Interviewer: The target is the CRISPR type III-B/RAMP module-associated protein Cmr5 from Pyramidobacter.

Target sequence: MLTNGQKMARAAFTAVKKVCAGGKYEDYKRFALSFPCLIHSCGLVQAATFADAKGQTKYLEGLQEVLQNVETGCSDDLVASAREADLKEYMRLSRRALEAAAWIKRCCESLDGAENGGPR

Starting binder: GAREAFEELARIFGPEPREVFEAALDIPSASHLEAFFDSFVQHLAWGIETLRDDEEEVEKYRRAQRVLRRHADDIEELIAEARRREAS

All structures and binding outcomes here are computed, not measured.

Does the binder's Y61F variant retain, exceed or fall short of the starting design's binding?

Designer: It is predicted to exceed it and becomes the template. Without its hydroxyl, residue 61 stops hydrogen-bonding to the backbone of target H40 and only grazes that residue. Binder H43 also loses its bond to target G43's backbone, so the contacts don't explain the gain.

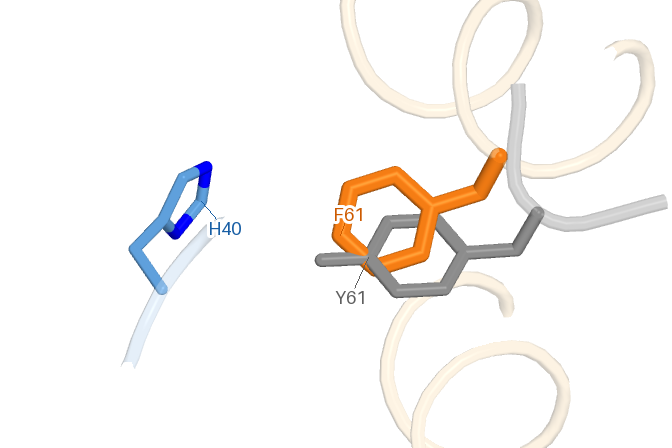
Y61F beside target H40, with the old side chain gray, the new one orange and target residues blue. In every panel, a dashed line is a polar contact in that particular model; the text follows the consensus of the predictions, so the two can differ.

Interviewer: How does V20L/I27K affect recognition of the target?

Designer: Predicted recognition suffers, so the template stays. L20 keeps valine's contacts with target C42 and F50 but loses Q46, while K27 gives up isoleucine's packing on target T49. Charged lysine may suit that spot poorly, though either change could be responsible.

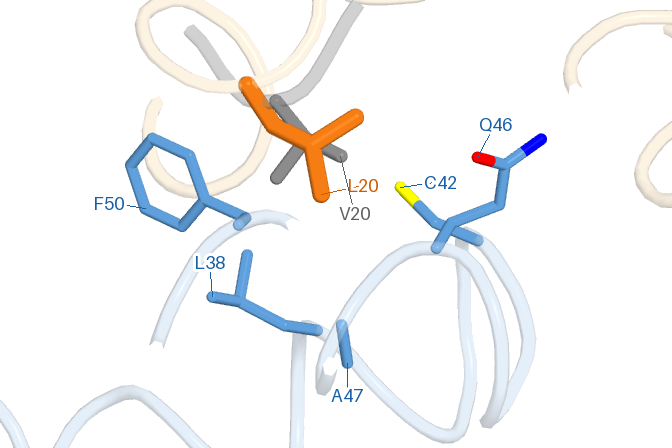
V20L among target L38, C42, Q46 and F50.

Interviewer: Rate F13L/S39E: helps, hurts or neutral?

Designer: It hurts in the prediction and is dropped. L13 trades packing on target S41 for a backbone hydrogen bond. Serine 39 packs on target V45 and hydrogen-bonds to Q46, whereas glutamate only brushes target Q46 and Y90. It may be too long for this site.

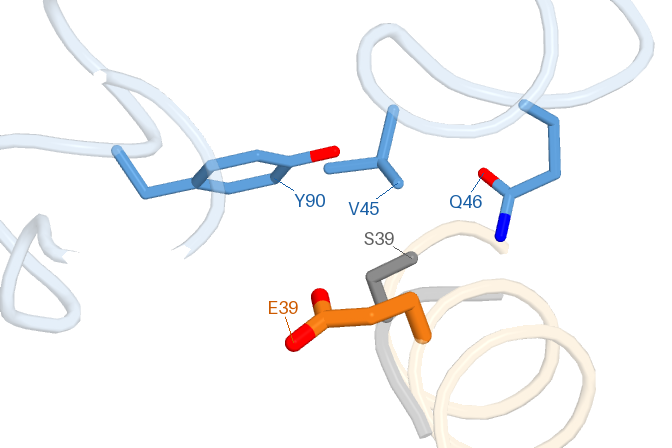
S39E with target V45, Q46 and Y90.

Interviewer: Does F21S/I27S hold onto the target as well as the template?

Designer: No, its modelled hold is far weaker, with no reliable pose. In the template, F21 skims target C42 and Q46, and I27 rests on target T49. Removing this much hydrophobic bulk could weaken the interface, the binder's own fold, or both.

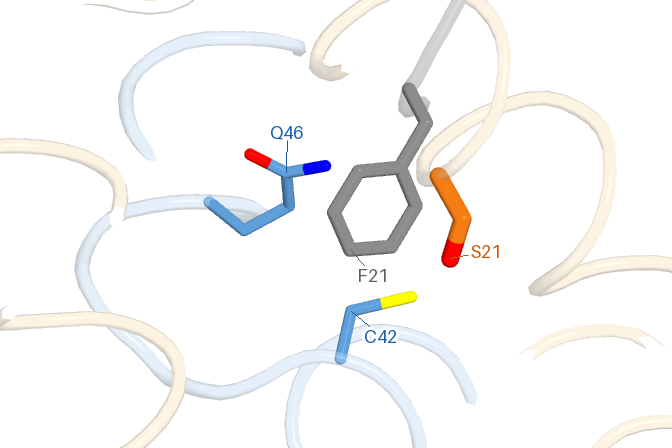
F21S near target C42 and Q46.

Interviewer: Does F40Y sacrifice binding strength?

Designer: No, predicted strength is preserved, though the template keeps F40. Either ring lies against target C42 and Q46, and the added hydroxyl seems to contribute little.

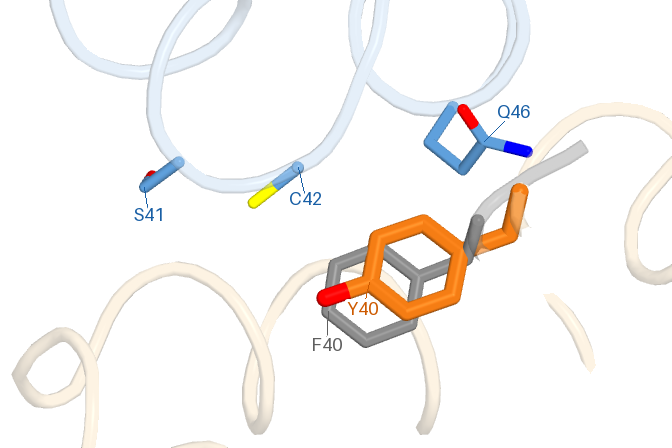
F40Y beside target S41, C42 and Q46.

Interviewer: Where does P17H/S39L/F40V/W46I stand against the template?

Designer: It is predicted to fall far short, with no trustworthy placement. It disturbs P17 on target C42, S39 on target V45 and Q46, F40 on target C42 and Q46, and W46 on target M91. Losing aromatic surface and a hydrogen-bonding hydroxyl may matter, but no single change can be blamed.

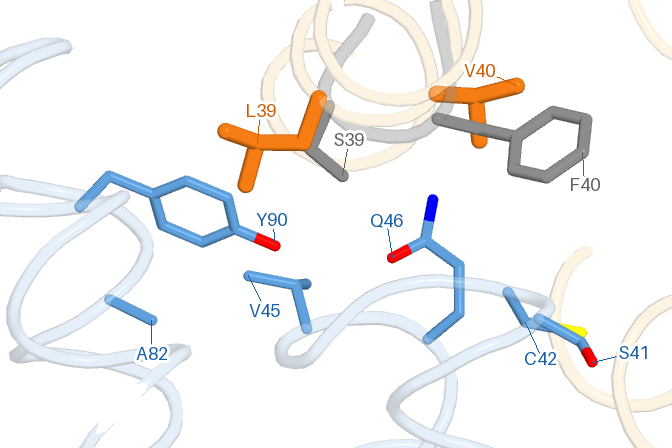
S39L and F40V near target C42, V45, Q46 and Y90.

Interviewer: What does H43S do to recognition?

Designer: Computed recognition suffers badly, and the pose becomes uncertain. In the template, this helix 3 histidine hydrogen-bonds to target H40's backbone and nestles against target H40, C42 and G43. Serine is probably too short to do either job.

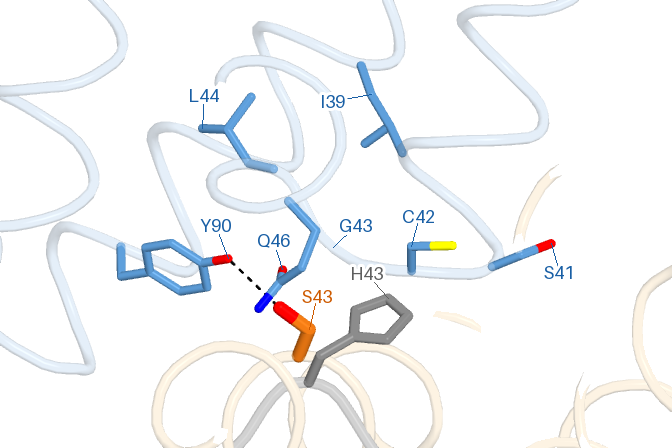
H43S near target I39, S41, C42 and G43.

Interviewer: Does P17F/H43Q help, hurt or make no difference?

Designer: It hurts greatly in the model, leaving no dependable pose. Glutamine can donate a hydrogen bond but lacks histidine's flat ring, which may be needed against target C42 and G43. A bulky F17 could also crowd target C42.

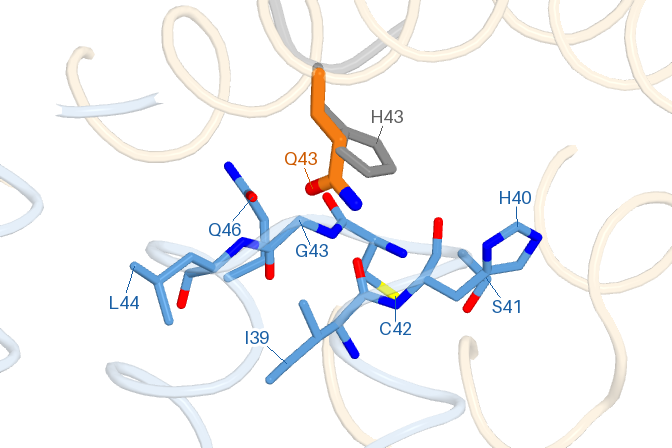
H43Q overlaid on the template's pose, near target H40, C42 and G43.

Interviewer: Does E16D/A23S/E57N hold on as well as the template?

Designer: Yes, about as well by prediction, so the template stands. The shorter D16 only grazes target L38, S23 still meets target F50, and N57 loses glutamate's hydrogen bond to target H40. Binder P17 and F21 gain packing on target L38 and C42 respectively, perhaps compensating.

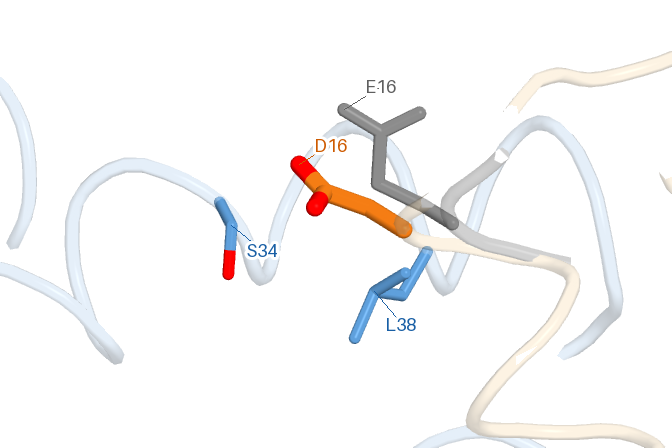
E16D beside target S34 and L38.

Interviewer: Does W46Y/G47Q cost binding strength?

Designer: No, predicted strength improves, making this the template. Y46 packs on target M91 as tryptophan does. Where glycine has no lasting contact, Q47 hydrogen-bonds to target H40, including its backbone. Binder H43 also regains its bond to target G43, and F61 settles against target S41. The glutamine is a plausible contributor, but it isn't isolated here.

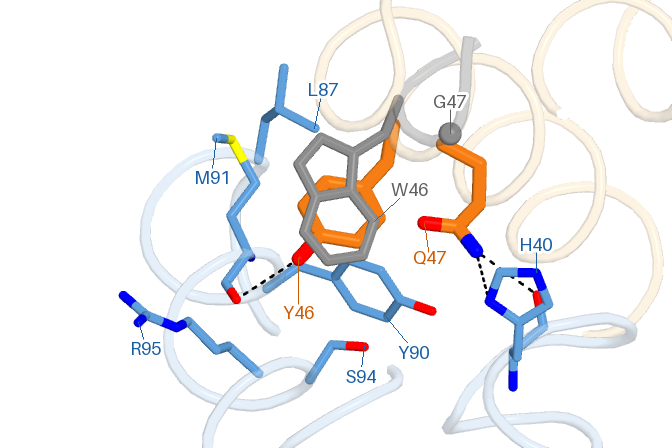
W46Y and G47Q with target H40, Y90 and M91.

Interviewer: Does Q47L retain, exceed or fall short of that binding?

Designer: It falls far short in the prediction, so Q47 stays. Leucine touches target H40 but cannot hydrogen-bond through its side chain, and F61 loses its packing on target S41. Since glycine is workable here, covering polar groups with a greasy side chain may add to the cost.

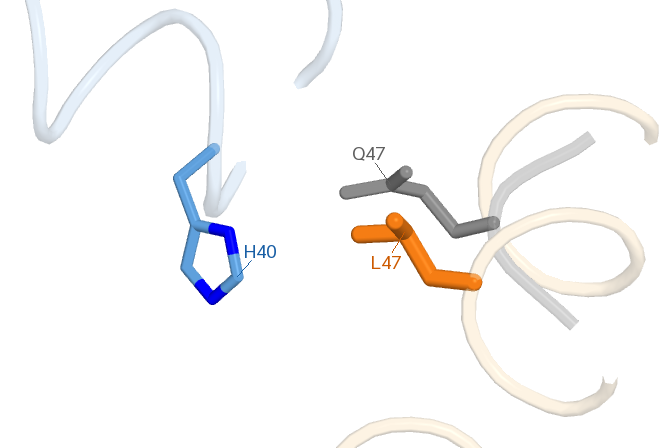
Q47L beside target H40.

Interviewer: How does E16M/E57L/L68V affect recognition?

Designer: Modelled recognition looks essentially the same, and the template is unchanged. M16 reaches target F50 as well as L38, L57 forfeits the hydrogen bond to target H40, and position 68 stays off the interface. Binder H32 gains a bond to target R83, so gains and losses may cancel.

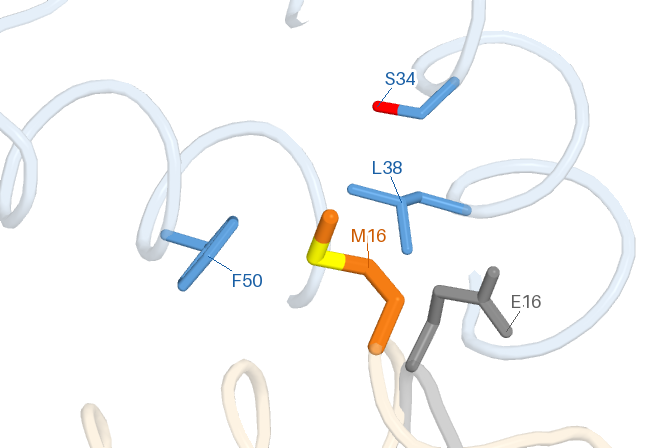
E16M with target S34, L38 and F50.

Interviewer: How do you rate E16D/V20L/F36D/F61H?

Designer: It is predicted to hurt severely, with no credible pose. Template F36 lays its ring on target Q46 and T49, and aspartate substitutes a small, charged group. That is a likely culprit, but V20L alters packing around target F50, and F61H puts a more polar ring against target H40 and S41.

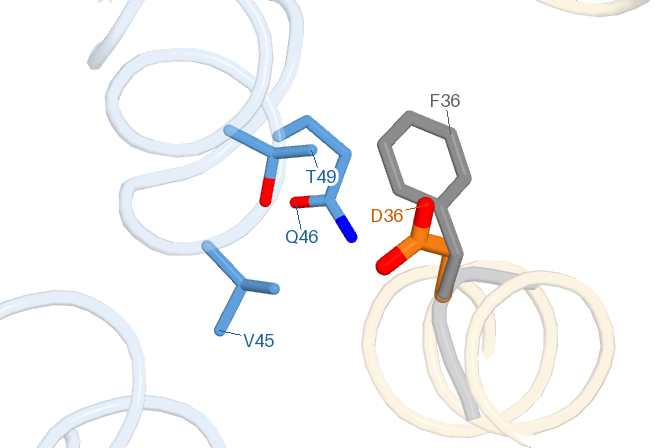
F36D overlaid on the template's pose, near target V45, Q46 and T49.

Interviewer: Does E19I keep the template's hold?

Designer: No, it is expected to hold less well and is set aside. Glutamate and isoleucine both pack on target F50, so the contacts offer no explanation. A hydrophobic side chain isn't automatically better beside an aromatic ring.

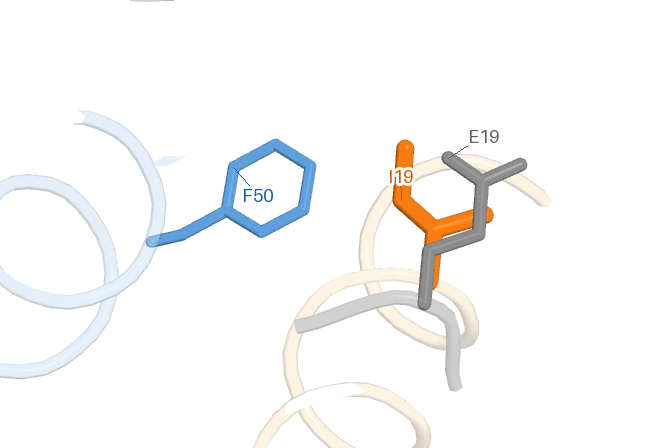
E19I beside target F50.

Interviewer: Does E19A/A35G/F61Y sacrifice strength?

Designer: Yes, predicted strength drops, and the template stays. A19 still meets target F50, but G35 loses most of alanine's contact with target R83. Y61 swaps packing on target H40 and S41 for the old backbone bond, while binder E57 loses its bond to target H40. This fits the earlier preference for F61 without isolating it.

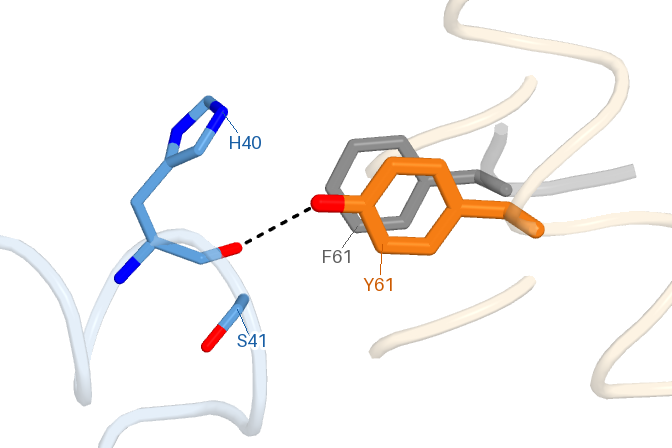
F61Y with target H40 and S41.

Interviewer: How does P17Q/H43N/Y46R compare with the template?

Designer: Its computed binding falls far short, and no convincing pose emerges. Asparagine may not reproduce histidine's fit against the target H40 to G43 stretch, and R46 brings charge toward hydrophobic target M91. With proline's contact on target C42 also altered, the causes can't be separated.

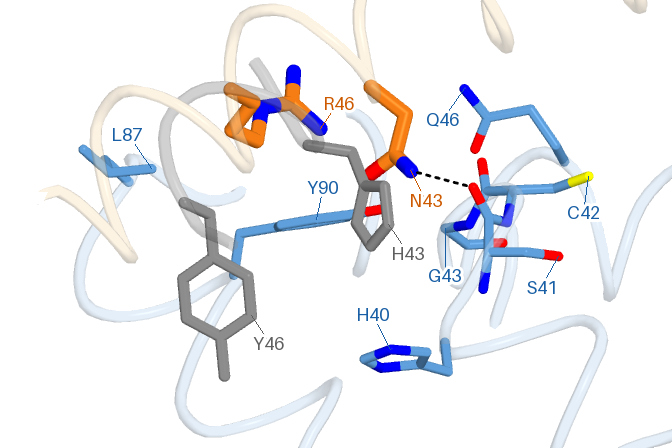
H43N and Y46R near target H40, C42, G43 and Y90.

Interviewer: What is the effect of D26R/P28L/S39T on recognition?

Designer: Predicted recognition improves, giving a new template. In the loop, L28 packs on target T49, which proline doesn't. T39 keeps serine's contacts with target V45 and Q46, and R26 makes no lasting contact. Binder I27 now reaches target A53 and H43 bonds to target I39's backbone, though V20 leaves target C42. The broader hydrophobic contact may be what helps.

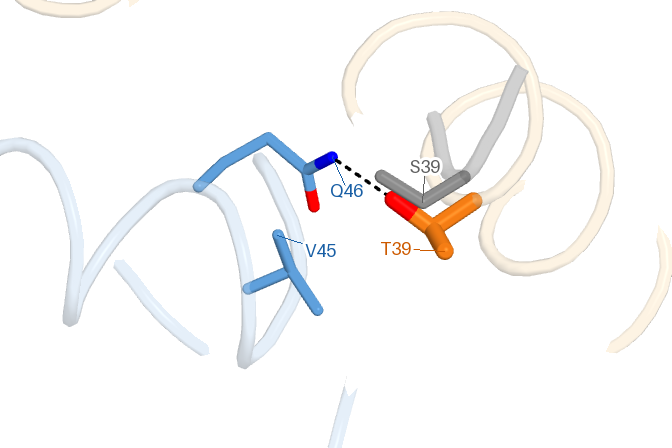
S39T with target V45 and Q46.

Interviewer: Rate A5L/F13L/P17A/D38R: helps, hurts or neutral?

Designer: It helps in the prediction and is carried forward. R38 hydrogen-bonds to target R83's backbone, where aspartate has no steady contact, plausibly thanks to its longer reach. L13 keeps packing on target S41 and adds a backbone bond, A17 only skims target C42, and L5 stays away from the target. F13L's presence here makes S39E the likelier problem in their earlier pairing.

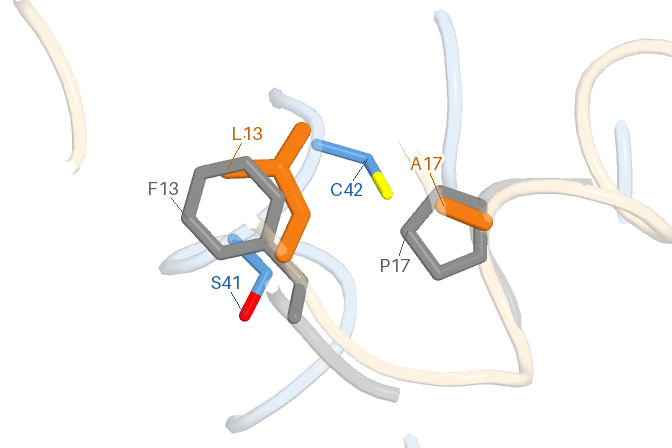
F13L and P17A beside target S41 and C42.

Interviewer: Does E16M alone hold on as well as this template?

Designer: Yes, just as well in the model, so E16 remains. Methionine packs on target F50 instead of L38, and binder V20 takes up the L38 contact.

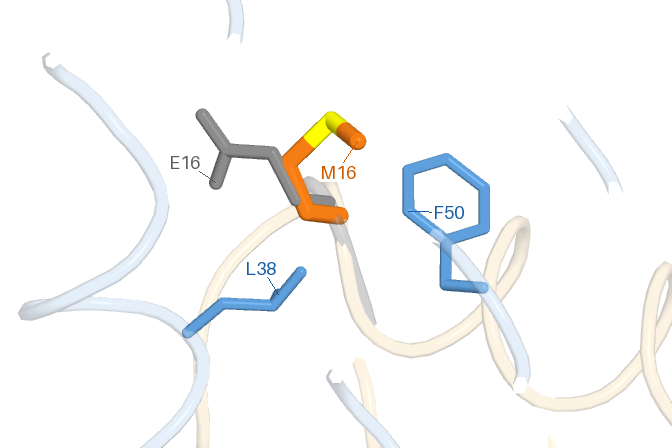
E16M with target L38 and F50.

Interviewer: Which design comes out best overall?

Designer: The template carrying A5L/F13L/P17A/D26R/P28L/D38R/S39T/W46Y/G47Q/Y61F. It is predicted to bind far better than the starting design, with a confidently modelled interface.

Final sequence: GARELFEELARILGPEAREVFEAALRILSASHLEAFFRTFVQHLAYQIETLRDDEEEVEKFRRAQRVLRRHADDIEELIAEARRREAS

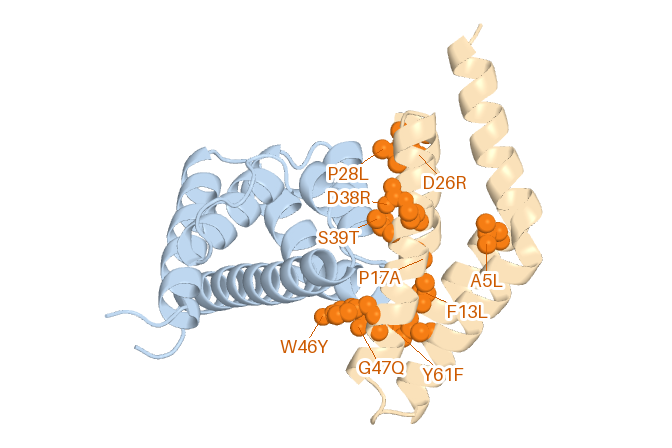
The final complex, with the target pale blue, the binder pale orange and side chains that differ from the start as orange spheres.

Interviewer: What does this target want from a binder?

Designer: The predictions favor polar partners for the exposed backbone from target I39 to G43. Binder H43 and Q47 supply them, with the clearest single-change evidence, and phenylalanine is preferred over tyrosine at nearby binder position 61.

Around them, the better designs have aromatics at binder positions 36 and 40 against target Q46, and at 46 against target M91. They keep a small hydroxyl side chain at 39 for target Q46, and add L28 beside I27 over target T49 and R38 toward target R83's backbone. These preferences rest mostly on combined changes. Near target F50, the predictions favor keeping binder E19 and probably V20, while positions 16 and 57 appear tolerant.

They argue against replacing binder H43, or placing leucine at 47 or isoleucine at 19. More tentatively, avoid charge at binder positions 27, 36, 39 and 46, and large side chains at 17.